Changes to a minibinder against a Burkholderiales peptidase-domain protein

A tryptophan on an exposed beta strand marks this site, with the binder's helix and first strand both resting against its ring. The target is a Peptidase S24/S26A/S26B/S26C domain-containing protein from Burkholderiales, and its partner is a 73-residue minibinder. Every structure here, and every gain, loss or tie in affinity, is computed rather than measured.

Target sequence: MRDIDEIRRANLRRLEAEFMGPAATAKALGMSPAQFTNLRDGAKDSKTGKPRGMRKETAWRIEDAAGKPRGWLDTVHSDEEAANPTGITLLPTSATRSVTISQYDTGGRMGAAGVELKDQPGVIESWRVSREWLEKNVRGYSQVNSLCIVTGFGDSMRPMFNPGDPLIIDSSVRSVEFDAVYFFRVGNEGFIKRLQRVPGKGLLAISENPAYRDWVIDPTMDLEVFGRVLKVWRSEDF

Starting binder: SDRLPPSEEAAFAVLLRRARSYPRALRRRRGIRFRRITKRFEFADGVATVIVELERDDGGTDTWRASVRYERR

Computed backbone of the complex, before any changes:
């Protein structure tokens, strides 16, 4: 039987996924990254050797800061329930069919090849949409709580999208299982490109813009896949 | 421009751009800092609407809305 502290730590990991990383989550919750990590992992108390618990006042503050109903942190959540980001238990309504999708700010400064990723995110942004809208407009995700929004950057994927266009990412995709467009990093720079495994050549990063050369991601590069791009809203003037 | 967006999806893209510019303008003109911005989207009868909910660092809240008509199909 799971104790309350284990349930709470699991739910902190759900919040981390919602806010796209420990630093972003800590900022949203009004605490330092170290404070958040200690709560999430149950850092051991040096005097007792036991994992630290969370006081109920701290749990309430986290719920308020995350926009969750009182008691949310103490409840076991299914993936289906997490698709409706706040099942407000104290005030349940049919309006809770709305879905909140967090937006990740990738950074504002271009590096040598990609965008320099931010260490500490600022404002927490999100979209709230009906479940009906989501099902109509976004396909290919396994669960809503893995969805996030990334702002497009660079011009290497034109005409697919322009800088500033929103992209929906399935962040549960952490490896290249098939040829698709991915959000990933190499070192400390982020990229949005088509990744394709080519027999005899390895993993190619492919730009939609023909002005950019393809390049090989070799095993010595520090590659991390953040997710697969599912949909783009390309900007047009009206 | 007096041209209507040709679809719900095109109108949605217009609303996204407008929803970005409003908090940016407040920051620039008044120095207001935000900790949370939520964009709520609604579609009905050829009208797309965004409601932008702003939580400021100082604890205050603001709500802003915009609507765009689009061609129904």
């Amino acid at each position: 039987m799971r104790d309350i502290d284990e349930i709470r730590r699991a739910n902190l990991r759900r919040l981390e996924a919602e806010f796209m990383g420990p630093a972003a989550t800590a900022k949203a919750l009004g605490m330092s990254p170290a404070q958040f990590t200690n709560l999430r992992d149950g850092a051991k108390d040096s005097k007792t050797g036991k994992p630290r618990g969370m006081r109920k006042e701290t749990a309430w503050r986290i719920e308020d800061a995350a926009g969750k109903p009182r008691g949310w942190l103490d409840t076991v959540h299914s993936d289906e329930e997490a698709a409706n980001p706040t099942g407000i238990t104290l005030l349940p309504t049919s309006a809770t069919r709305s879905v909140t999708i967090s937006q990740y700010d990738t950074g504002g400064r271009m590096g040598a090849a990609g965008v320099e990723l931010k260490d500490q995110p600022g404002v927490i942004e999100s979209w709230r949409v009906s479940r009906e809208w989501l099902e109509k407009n976004v396909r290919g995700y396994s669960q809503v709580n893995s969805l996030c929004i990334v702002t497009g950057f660079g011009d290497s994927m034109r005409p697919m999208f322009n800088p500033g266009d929103p992209l929906i990412i399935d962040s549960s995709v952490r490896s290249v299982e098939f040829d698709a467009v991915y959000f990933f990093r190499v070192g400390n720079e982020g990229f949005i490109k088509r990744l394709q495994r080519v027999p005899g050549k390895g993993l190619l990063a492919i730009s939609e813009n023909p002005a950019y050369r393809d390049w090989v991601i070799d095993p010595t590069m520090d590659l991390e896949v953040f997710g697969r791009v599912l949909k783009v809203w390309r900007s047009e003037d009206f | 421009s007096d041209r209507l967006p040709p679809s719900e999806e095109a109108a949605f893209a217009v609303l996204l751009r407008r929803a970005r510019s409003y908090p940016r303008a407040l920051r620039r003109r008044r120095g207001i800092r935000f900790r949370r911005i939520t964009k709520r989207f609604e579609f009905a009868d050829g009208v797309a609407t965004v409601i932008v909910e702003l939580e400021r660092d100082d604890g205050g809240t603001d709500t802003w809305r915009a609507s765009v008509r689009y061609e129904r199909r």

That tryptophan is W127. The binder's first strand pairs with the target strand carrying it, with R35, I37, K39 and F41 making backbone hydrogen bonds to target I124, S126 and R128. From the binder's helix, F12 and L16 reach W127, while E8 and E9 form salt bridges with target K136 and K231. Several residues near the binder's N-terminus gather around target F238. Each mutant is built on and compared with the reference, the best design so far.

1. E9->W replaces the helix glutamate that pairs with target K231 and touches W233, while R40->E reverses a first-strand charge lying against target R128. Introducing both into the binder sharply decreases its predicted affinity, and they are dropped. The complex cannot be placed reliably. Trading a salt bridge for a bulky ring may be costly, but this mutant does not separate the two changes.

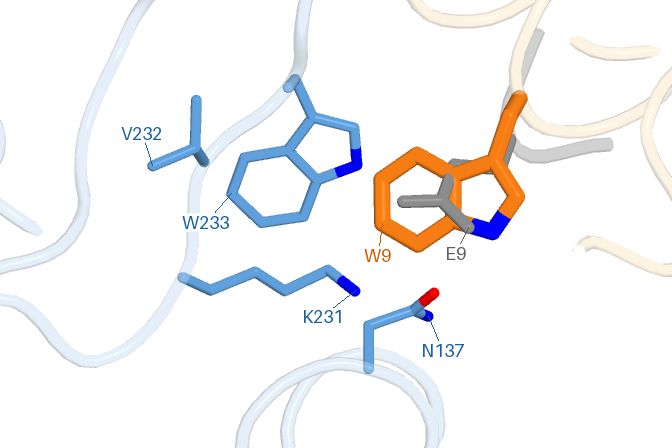
E9->W overlaid on the earlier pose, with the old side chain gray, the new one orange, and target N137, K231, V232 and W233 blue. These views use one predicted model apiece and draw its polar contacts as dashes; a bond that most other predictions lack is treated as absent in the text.

2. R35->Y alters a first-strand residue whose backbone bonds to target I124. Under this change, predicted affinity moves steeply downward, so arginine stays. No dependable binding geometry emerges. Tyrosine could make the same backbone bond, so that contact does not explain the loss.

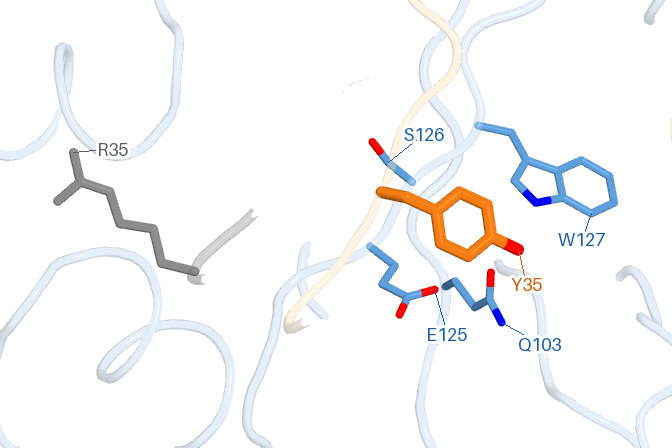
R35->Y overlaid on the earlier pose, near target Q103, E125, S126 and W127.

3. I51->T puts a smaller, polar residue on the binder's second strand, where isoleucine has no lasting contact with the target. For this mutant, predicted affinity improves, and it becomes the reference. T51 does not engage the target either, but the binder resettles: L16 gains target W233, E9 loses it, and R3 and P6 leave target F238. The benefit is presumably indirect, perhaps through how the binder's sheet supports its helix.

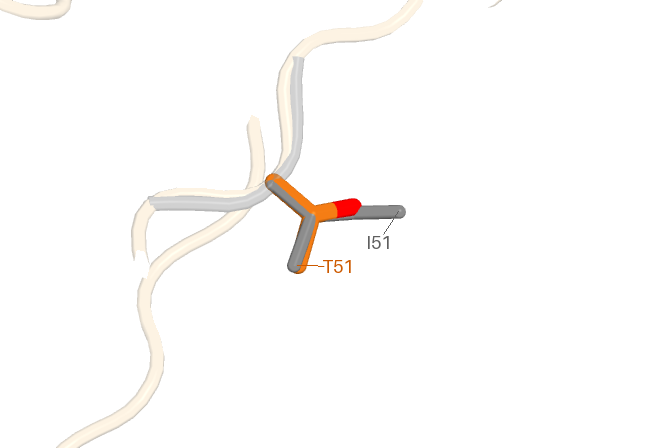
I51->T with the old binder overlaid on the new pose and no target residue close enough to draw.

4. I37->A trims a first-strand side chain lying against target V123 and E125, and V68->A trims a third-strand residue with no regular target partner. With both, predicted binding comes out weaker than for the reference, and the mutant is set aside. A37 keeps its backbone bonds but loses the side-chain contacts, while binder L16 moves against target P166. The cost could lie at the interface or in the binder's own packing.

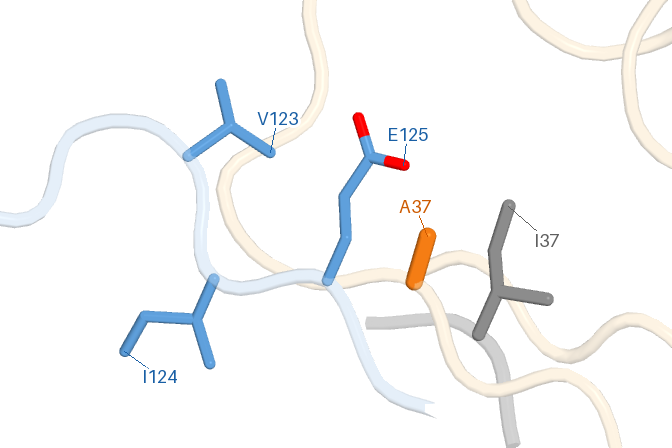
I37->A beside target V123, I124 and E125.

5. S67->R adds a charge on the third strand, where serine makes no consistent target contact. Introducing it leaves predicted affinity essentially unchanged, and the reference stands. R67 finds no stable partner, which probably explains the tie, although a shift brings binder R36 against target I124.

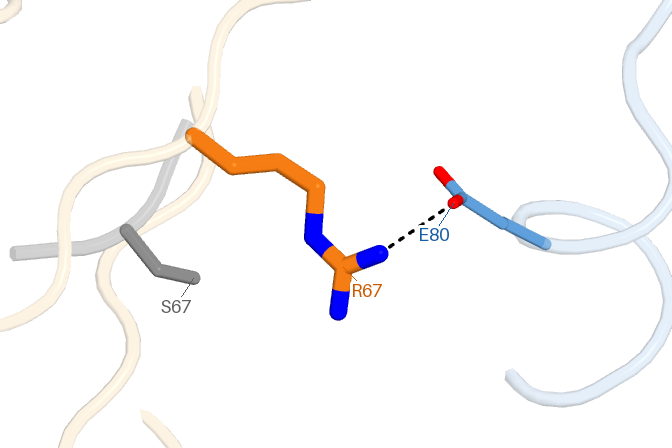
S67->R shown with target E80.

6. G59->T gives a side chain to a third-strand glycine that has no sustained contact with the target. Under this change, computed affinity falls a long way, so glycine is retained. There is no trustworthy complex to inspect. Glycine allows backbone angles that a branched residue resists, so the trouble may be in the binder's fold.

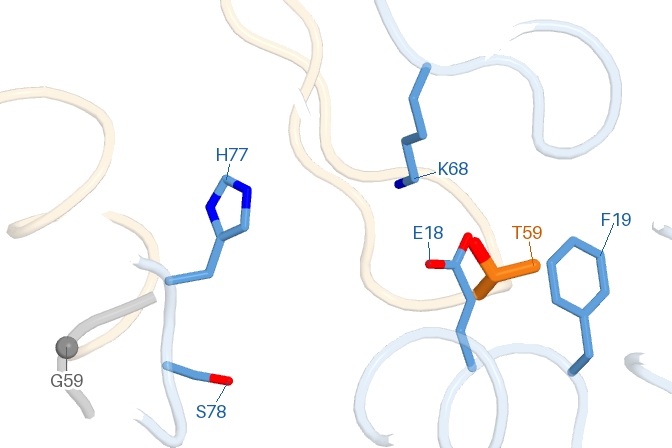
G59->T overlaid on the earlier pose, with target E18, F19, K68, H77 and S78.

7. R36->W replaces a first-strand arginine that only grazes target V123 and I124, and E53->R reverses a second-strand charge with no settled target partner. For this mutant, predicted affinity declines steeply, and neither change is kept. W36 does lie against V123 and I124, but binder R35 loses its backbone bond to I124 and binder I37 comes off V123. The added contact seems to come at the expense of strand pairing, though either change could be responsible.

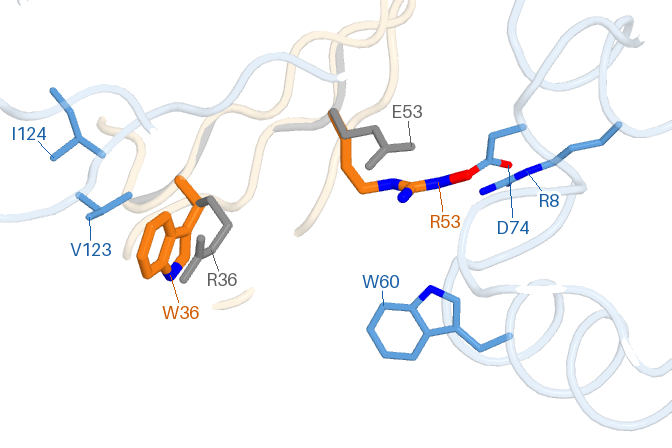
R36->W and E53->R with the old binder overlaid on the new pose, showing target R8, W60, D74, V123 and I124.

8. K39->F removes a first-strand lysine that forms a salt bridge with target E125 and lies on W127, while R40->E alters its neighbour, which touches target R128. With the pair, predicted binding comes out stronger than for the reference, and both are carried forward. F39 keeps the backbone bonds and rests against E125 and W127, and E40 adds a salt bridge to R128. Binder P6, A10 and V14 pick up target F238, while L16 leaves target W233 and I37 leaves E125. An aromatic ring beside tryptophan and an acid beside arginine are both plausible gains, and neither is isolated. R40->E is evidently tolerable here, which points suspicion at E9->W in the first mutant.

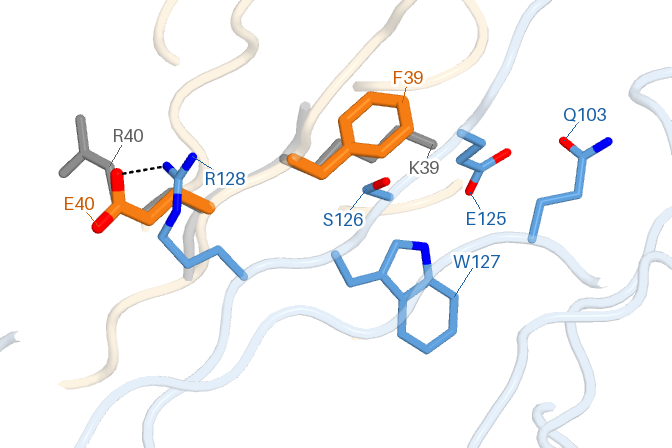
K39->F and R40->E beside target Q103, E125, S126, W127 and R128.

9. P6->M replaces a loop proline touching target F238, and I37->A shortens the strand isoleucine, whose side chain now meets only target V123. Introducing both increases predicted affinity, giving a new reference. M6 has no persistent contact, and A37 keeps just its backbone bonds. The binder's helix lets go of target F238 and E236, while its R20 comes against target E125. Since I37->A also appears in the weaker fourth mutant, the difference probably lies in the accompanying change or the altered neighbours.

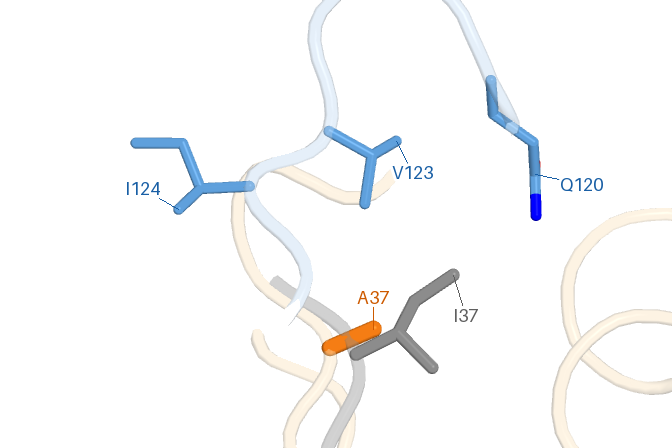
I37->A beside target Q120, V123 and I124.

10. R36->K alters the arginine that skims target V123 and I124, and F41->I replaces a first-strand phenylalanine seated against target W127 and V129 and backbone-bonded to R128. Under these changes, predicted affinity moves far downward, and the reference is kept. The binder finds no convincing placement. Losing the ring looks more serious than exchanging two basic residues, but that is an inference.

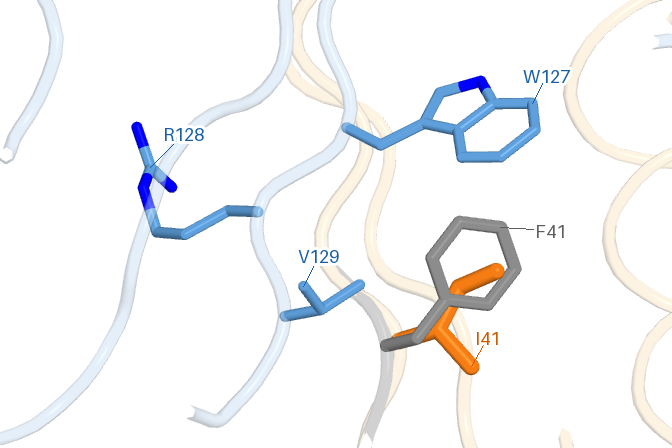
F41->I overlaid on the earlier pose, with target W127, R128 and V129.

11. R24->L removes a helix arginine that pairs with target D119 and touches Q120, while F41->M swaps the ring against target W127 and V129 for a flexible chain. For this mutant, predicted affinity declines severely, and both are discarded. Again the complex is too uncertain to read. Two hydrophobic replacements now suggest that position 41 prefers a ring, though neither comes alone and the R24 salt bridge may matter as much.

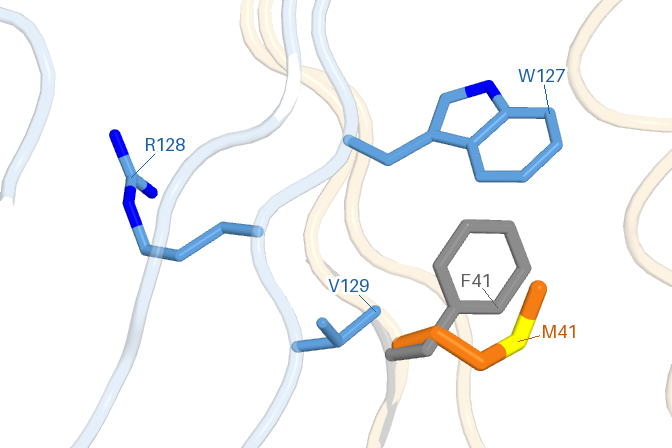
F41->M overlaid on the earlier pose, with target W127, R128 and V129.

12. F34->V shrinks a loop residue that brushes target G122 and V123, and F39->D puts an acid where the ring lies against target E125. With these changes, modelled binding comes out much weaker than for the reference, which stays. V34 contacts V123 and D39 keeps its backbone bonds, but its carboxylate sits close to E125. Binder E53 loses the salt bridge it makes with target R128 in the reference, while R20 gains a hydrogen bond to target T151. Charge repulsion is a likely cause, although V34 may contribute.

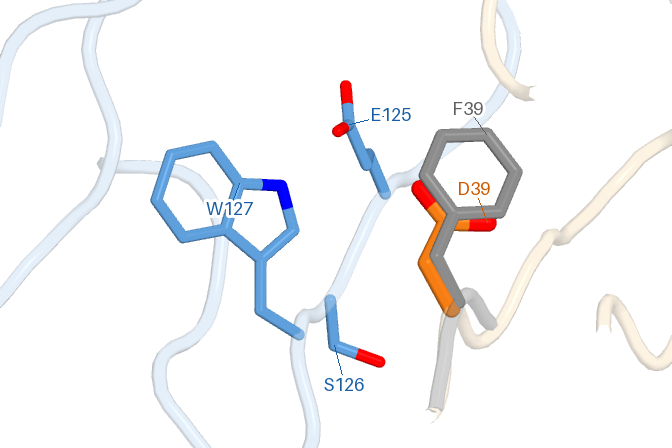
F39->D with the old binder overlaid on the new pose, beside target E125, S126 and W127.

13. T38->P falls in the middle of the pairing strand, where threonine leans on target R128. Introducing it greatly decreases predicted affinity, so threonine remains. P38 makes only glancing contact with target S126, and binder R35 and A37 lose their backbone bonds to the target. Binder E8 gains hydrogen bonds to target W133 and N137, as does R20 to target Q103, apparently without compensating. Proline lacks an amide hydrogen and restricts the backbone, so it probably distorts the strand.

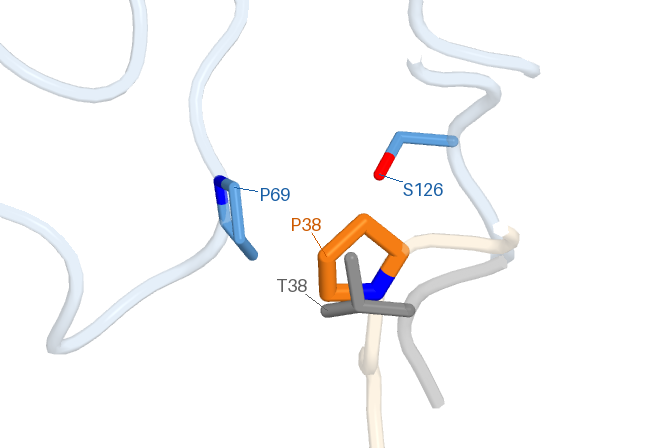
T38->P with the old binder overlaid on the new pose, showing target P69 and S126.

14. F43->K replaces a first-strand ring resting on target W133, and E53->R reverses the acid paired with target R128. Under the two changes, computed affinity moves downward, and neither is adopted. K43 trades W133 for a salt bridge with target E132, and R53 has no regular partner. Binder E9 loses target K231 and W233, while L16 gains W233 and R20 gains target P166. The new contacts seem not to repay those lost, and the blame cannot be divided.

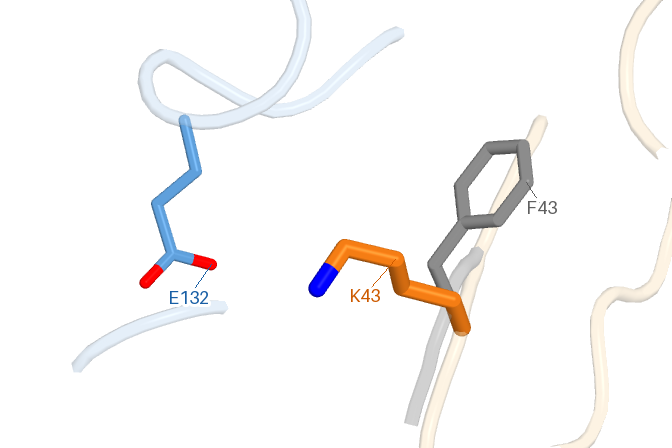
F43->K with the old binder overlaid on the new pose, beside target E132.

15. R20->H shortens a helix arginine that touches target D119 and forms a salt bridge with E125. For this mutant, predicted affinity declines sharply, and arginine is kept. H20 makes only a hydrogen bond to E125, and binder R35 loses its backbone bond to target I124. Histidine, shorter and mostly neutral, probably serves this acidic patch poorly.

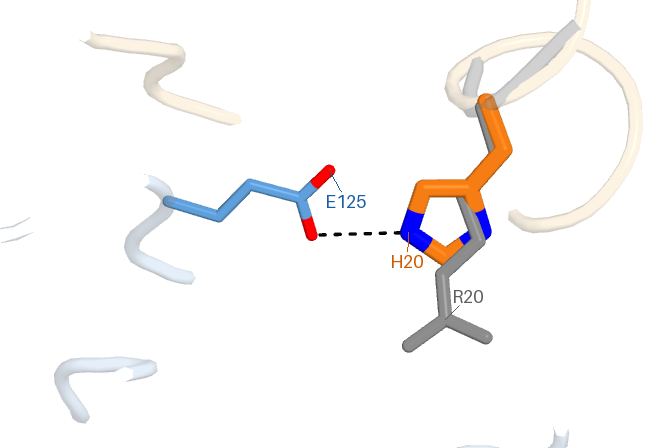
R20->H with the old binder overlaid on the new pose, beside target E125.

The best design overall is the ninth mutant, carrying P6->M, I37->A, K39->F, R40->E and I51->T. It is predicted to bind far better than the starting binder, and its interface is modelled with confidence.

Final binder: SDRLPMSEEAAFAVLLRRARSYPRALRRRRGIRFRRATFEFEFADGVATVTVELERDDGGTDTWRASVRYERR

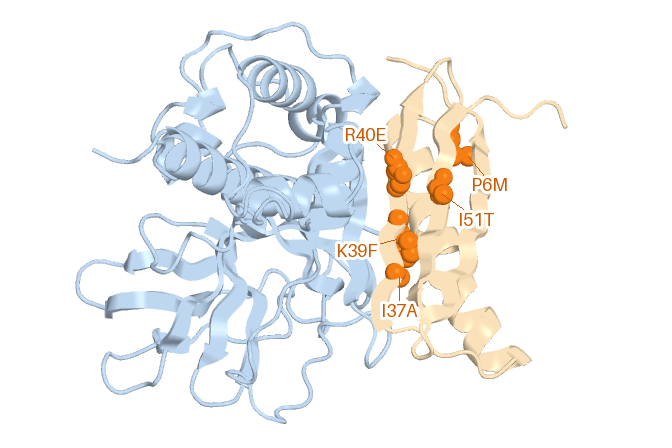
The final complex, with the target pale blue, the binder pale orange, and side chains that differ from the start as orange spheres.

The predictions favor a binder whose residues 35 to 41 form a regular strand paired with target I124, S126 and R128. Alanine is enough at position 37 in the final setting. The preferred strand is aromatic further along, with F39 against target E125, F41 against W127 and V129, and F43 against W133, although the evidence for each comes from paired changes. On the helix, F12 and L16, never varied, supply hydrophobic cover for target W127, W133, W233 and P166. Contact with target F238 appears dispensable.

Around that core, the predictions favor complementary charges: long basic side chains at binder positions 20 and 24 for target E125 and D119, acids at 40 and 53 for target R128, and acids at 8 and 9 for target K136 and K231. Away from the interface, they prefer threonine to isoleucine at 51 and glycine to threonine at 59. They argue against proline in the pairing strand, tyrosine at 35, an acid facing target E125, giving up the strand's aromatic rings, and gaining side-chain contact at the cost of backbone pairing.